The target is a sulfurtransferase from Rhodospirillales, possibly a single domain of the full protein. Its binding site is largely helical, with adjoining loops and a strand.

Target sequence: MMGEVYPRLGDCRITMGGIIECSPIEAKEWLDSGELVLIDVREDNELVHSRVPGAVHIPMSRFNPDNLPLSRGKKVAFLCAQGIRSYQVGEYLVINGLLDEAYNITGGLAAWMQANIPITKL

Starting nanobody: QVQLVETGGGLVQPGGSLRLSCTASGFDFDDYTLTWYRQAPGKQRELVAVIFLLFNSTNYTDSVRGRFTISRDNTKNMVYLQMNSLKPEDTAVYYCNVHGSESWGQGTQVTVSS

Both chains are numbered sequentially, not by an antibody scheme. The nanobody meets target Ile84, Tyr87, Gln88, Tyr92, Ile95 and Asn96 in helices, Met16, Met60 and Phe63 in loops, and Arg13 in a strand. All structures here are modeled, so every effect on binding is a prediction rather than a measurement. Each mutant is made from and compared with the template, the best design so far.

## F52W/L53F

In CDR2, Phe52 rests against target Tyr92, Ile95 and Asn96, and Leu53 against target Met60. Enlarging both is predicted to be very harmful. No reliable binding mode emerges, so contacts cannot explain the loss.

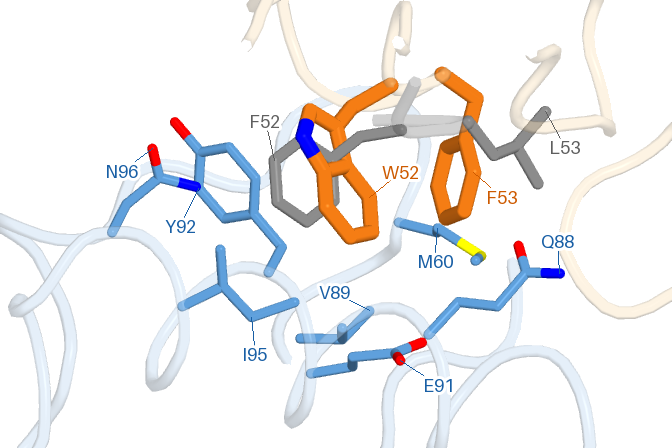
F52W/L53F near target Met60, Tyr92, Ile95 and Asn96, with old side chains gray, new ones orange and target residues blue. These views use one predicted model apiece and draw its polar contacts as dashes; the discussion ignores those that don't recur across predictions.

## D31E/T33S

Both CDR1 residues hydrogen-bond to target Gln88, Asp31 through its backbone and Thr33 through backbone and side chain. The mutant outperforms in silico and becomes the template. Ser33 keeps both bonds, Glu31 only grazes the target, and binder Asn59 gains contact with target Ile95. These changes do not clearly explain the gain.

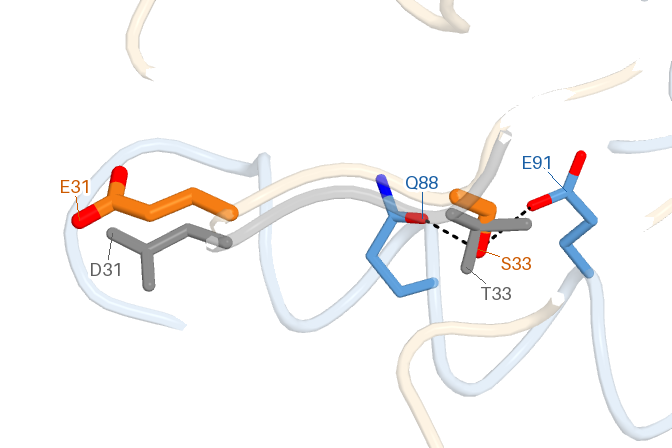
D31E/T33S beside target Gln88 and Glu91.

## S33T/N59D

Ser33 bonds to target Gln88, while Asn59 in CDR2 bonds to target Asn96 and the Ile95 backbone. This pair comes out far behind in the prediction. Thr33 preserves its bonds, but Asp59 has no lasting contact, and the nanobody shifts, losing packing on target Met16 and Ile95. The carboxylate, which cannot donate hydrogen bonds as the amide does, is the likelier cause.

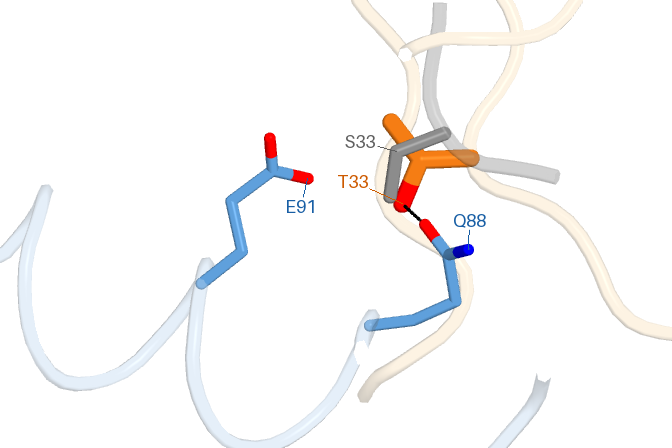
S33T beside target Gln88 and Glu91.

## L54V/S57R

In CDR2, Leu54 nestles among target Met60, Phe63 and Tyr92, and Ser57 only brushes Tyr92. The mutant underperforms badly in silico. Arg57 packs on Tyr92, but Val54 loses both aromatic partners, and binder Ser33 releases target Gln88. Valine may be too short for this hydrophobic patch.

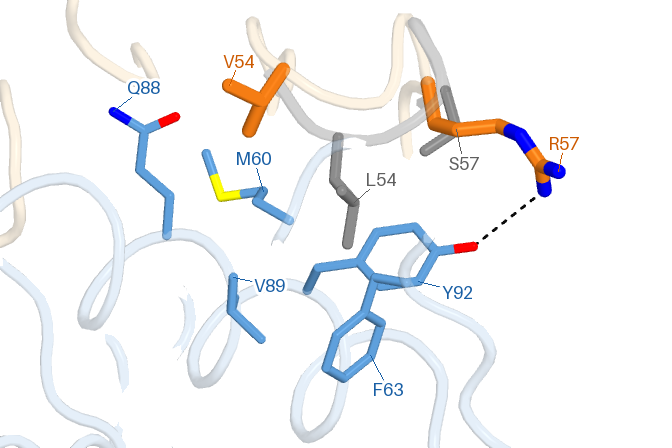
L54V/S57R with target Met60, Phe63, Gln88 and Tyr92.

## V50I/L54A

Val50 in CDR2 touches target Ile95, and Leu54 covers the Met60, Phe63 and Tyr92 patch. Together the substitutions are predicted to be strongly harmful. Ile50 still meets Ile95, whereas Ala54 touches only target Gln88. The nanobody moves and its Ser33 again loses its bonds, suggesting that leucine helps hold CDR1 in position.

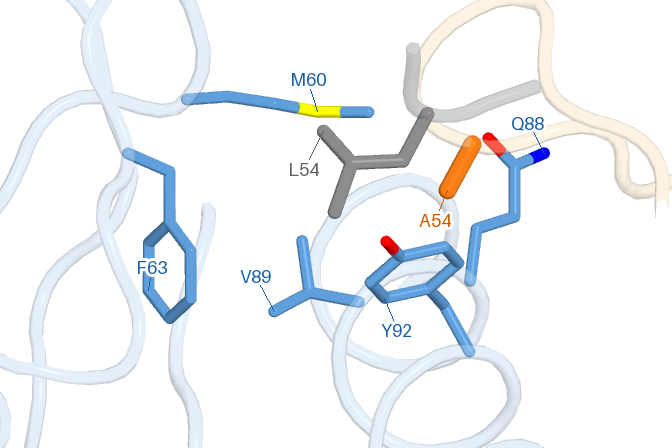
L54A with target Met60, Phe63, Gln88 and Tyr92.

## E31Y/F52V

Glu31 lies at the rim of the interface, while Phe52 spans target Glu91, Tyr92, Ile95 and Asn96. The prediction puts this mutant far behind. The Tyr31 backbone bonds to target Gln88, but Val52 reaches only Gln88 and Tyr92, and the binding mode shifts. Valine probably covers too little of the helix.

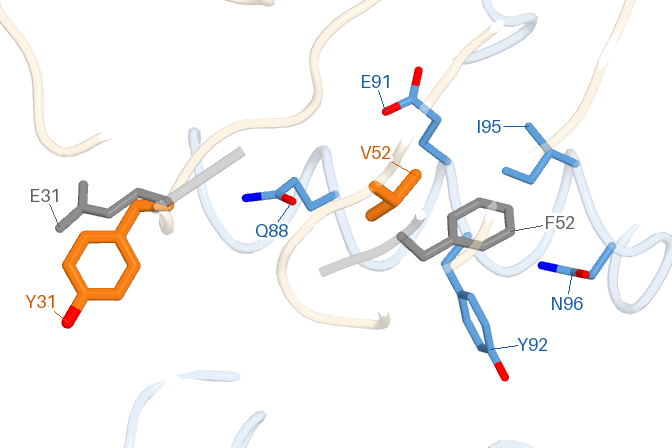
E31Y/F52V with target Gln88, Tyr92, Ile95 and Asn96.

## H99G

His99 in CDR3 leans on target Tyr87. Removing its side chain is predicted to be helpful, and the mutant becomes the template. The Gly99 backbone now hydrogen-bonds to target Gln88. Losing the ring plausibly lets the loop approach the helix more closely.

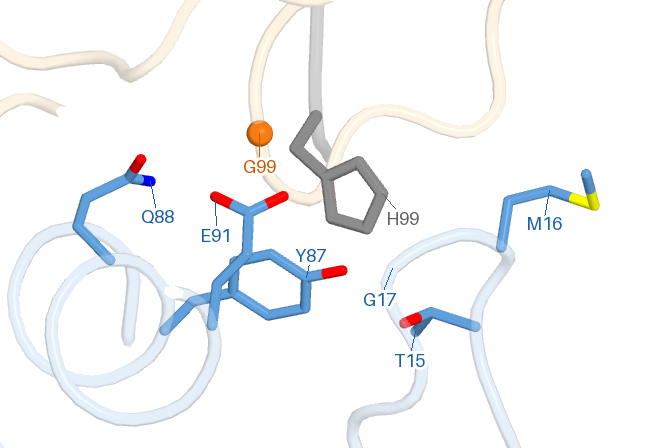
H99G beside target Tyr87, Gln88 and Glu91.

## S33H/G100I

Ser33 now bonds to target Gln88 and Glu91, and Gly100 in CDR3 skims target Tyr87. In silico, the mutant underperforms by a wide margin. Ile100 packs on Tyr87 and His33 bonds to Glu91, but the side-chain bond to Gln88 disappears, as does the contact of binder Phe55 with target Phe63. Either bulky residue could crowd the helix.

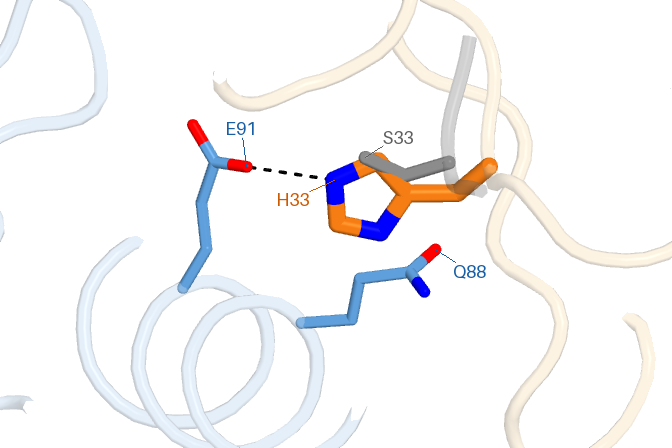
S33H beside target Gln88 and Glu91.

## F52H/L54M

Phe52 covers the target helix from Glu91 to Asn96, and Leu54 touches target Met60, Phe63, Val89 and Tyr92. The result is predicted to be very harmful. Met54 retains all four partners, while His52 keeps only Tyr92 and Ile95. The smaller, more polar ring may fit poorly, although methionine's flexibility could also carry a cost.

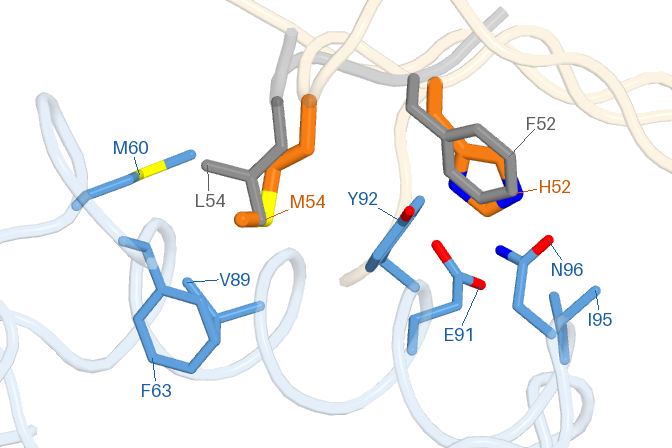
F52H/L54M with target Met60, Phe63, Tyr92 and Ile95.

## G99F

Gly99 contacts target Gln88 through its backbone alone. With phenylalanine here, the design comes out far behind in the prediction. The ring packs on target Ile84 and Tyr87, but the backbone bond is lost, along with the bond from binder Ser33 to target Glu91. As with histidine, bulk seems to hold the loop away.

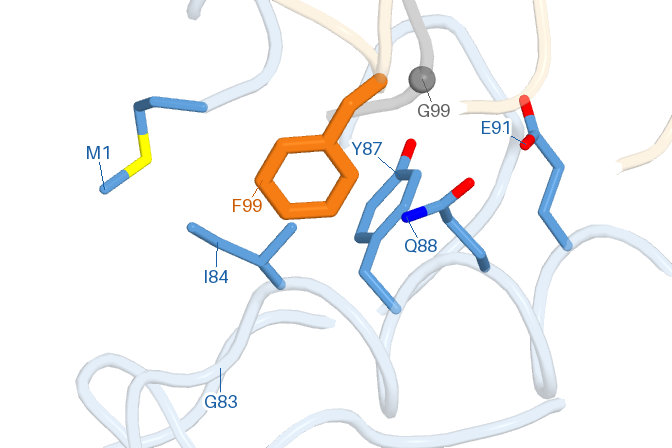
G99F with target Ile84, Tyr87, Gln88 and Glu91.

## N59R

Asn59 hydrogen-bonds to target Asn96. Arginine is predicted to be harmless but no better, so the template stays. Arg59 lies along target Ile95 and Asn96, and this packing apparently compensates for the lost bond.

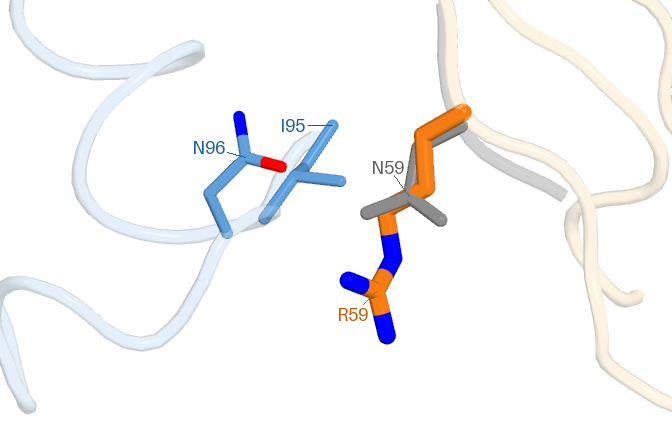
N59R beside target Ile95 and Asn96.

## L53F/F55D

In CDR2, Leu53 contacts target Met60 and Gln88, and Phe55 contacts target Phe63, Pro65 and Tyr92. This mutant underperforms in silico. Phe53 keeps the same partners, whereas Asp55 bonds to Tyr92 but gives up Phe63 and Pro65. A short, charged side chain probably suits this nonpolar surface poorly.

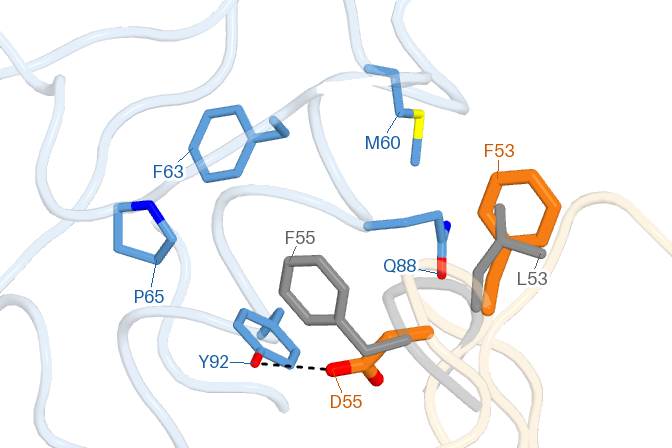
L53F/F55D with target Met60, Phe63, Pro65 and Tyr92.

## Y32F

Tyr32 in CDR1 sits against target Ile84. The prediction leaves the mutant level with the template, which is retained. Phe32 makes the same contact, so the hydroxyl appears dispensable.

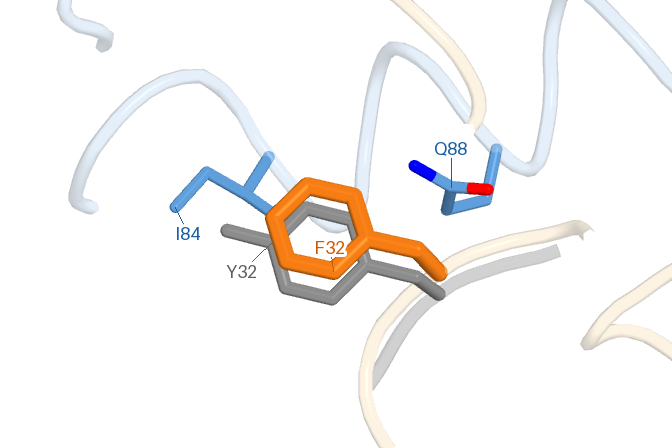
Y32F beside target Ile84 and Gln88.

## S33N/F55Y

Ser33 bonds to target Gln88 and Glu91, while Phe55 rests on target Phe63, Pro65 and Tyr92. The pair comes out ahead in the prediction and becomes the template. Asn33 keeps its polar partners and adds a bond to the Gln88 backbone. Tyr55 stays on Tyr92 and trades its other packing for a bond to the Phe63 backbone. Either new bond, or both, may account for the gain.

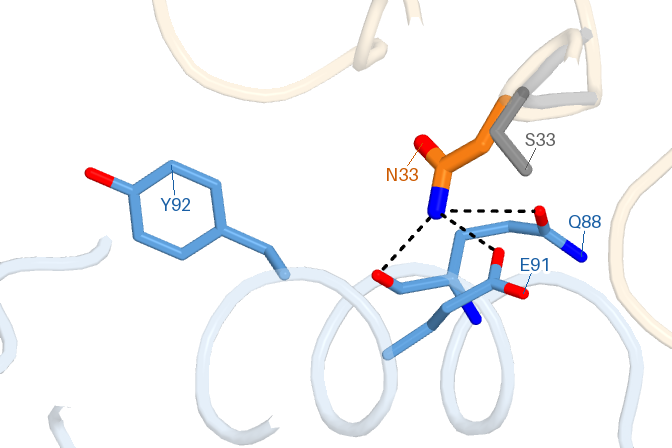
S33N with target Gln88, Glu91 and Tyr92.

## Y55I/G99D

Tyr55 contacts target Tyr92 and the Phe63 backbone, and Gly99 bonds to target Gln88. Replacing both is predicted to be severely harmful. The model finds no dependable placement, leaving the cause open. Isoleucine lacks the ring and hydroxyl, and aspartate might be repelled by target Glu91.

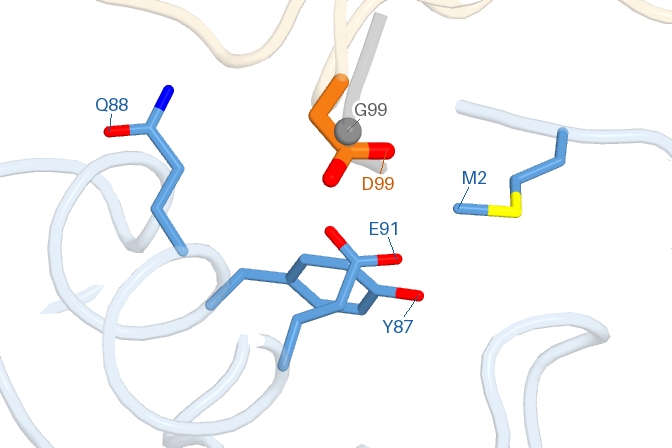
G99D near target Tyr87, Gln88 and Glu91.

## G99S

Gly99 offers target Gln88 only a backbone bond. Serine is predicted to be harmless, with no gain, and the template is unchanged. Ser99 preserves that bond, touches target Tyr87 and bonds to Glu91. A small side chain thus seems to fit where rings interfere.

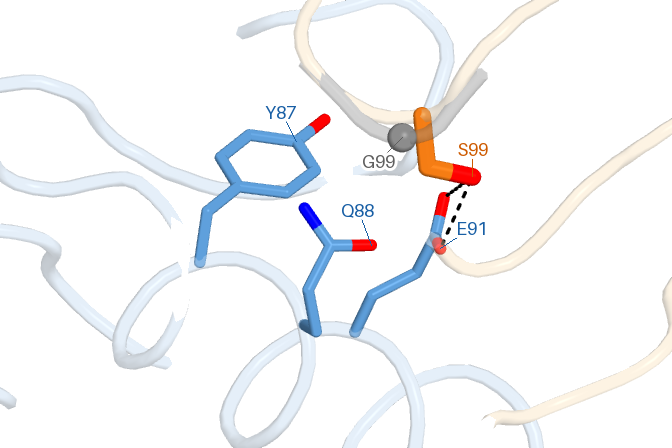
G99S beside target Tyr87, Gln88 and Glu91.

## S57V

Ser57 makes only glancing contact with target Tyr92. The mutant performs about as well as the template in silico and is not kept. Val57 is equally peripheral, which probably explains the tolerance.

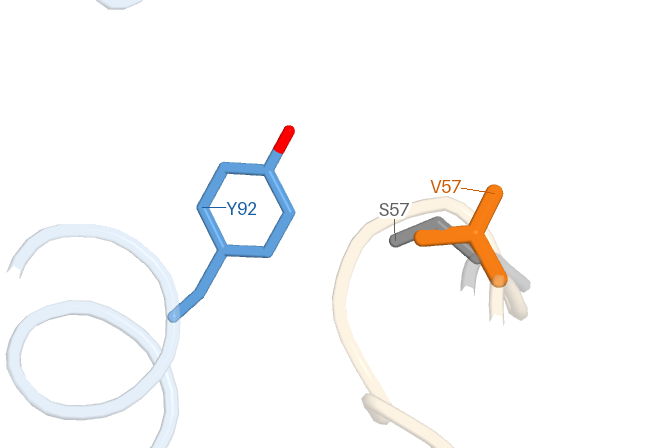
S57V beside target Tyr92.

## The final design

The best design is the S33N/F55Y mutant, which carries D31E/T33N/F55Y/H99G relative to the start. It far outperforms the starting nanobody in silico, and its interface is predicted with confidence.

Final sequence: QVQLVETGGGLVQPGGSLRLSCTASGFDFDEYNLTWYRQAPGKQRELVAVIFLLYNSTNYTDSVRGRFTISRDNTKNMVYLQMNSLKPEDTAVYYCNVGGSESWGQGTQVTVSS

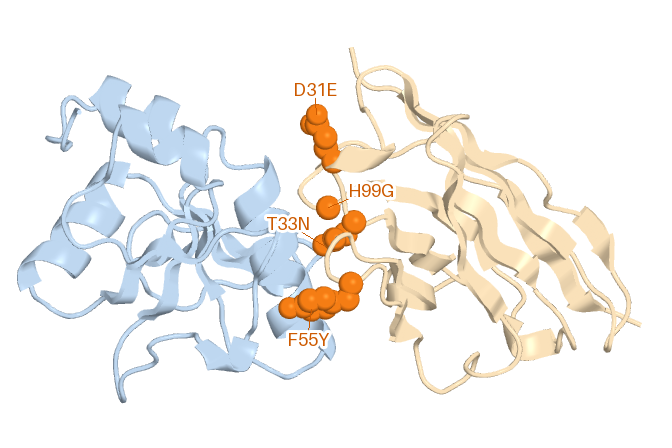
The final complex, with the target pale blue, the binder pale orange and side chains that differ from the start as orange spheres.

The predictions favor a binder that surrounds target Gln88 with hydrogen bonds. This calls for a compact polar residue at binder position 33, asparagine in the best design, and glycine or serine at 99, leaving the backbone free to approach.

On the neighboring hydrophobic surface, they favor binder Phe52 over target Tyr92 and Ile95, Leu54 among target Met60, Phe63, Val89 and Tyr92, and an aromatic residue at 55, where tyrosine also bonds to the Phe63 backbone. Binder position 32 accepts tyrosine or phenylalanine, 57 serine or valine, and 59 asparagine or arginine. The framework contacts with target Met16 and the salt bridge from binder Glu102 to target Arg13 are present in the final model, but their value is untested.

The clearest feature to avoid is a ring at binder position 99. Replacing Phe52 or Leu54, adding bulk at 33 and 100 together, and placing aspartate at 55, 59 or 99 also look unfavorable, although that evidence comes only from paired substitutions.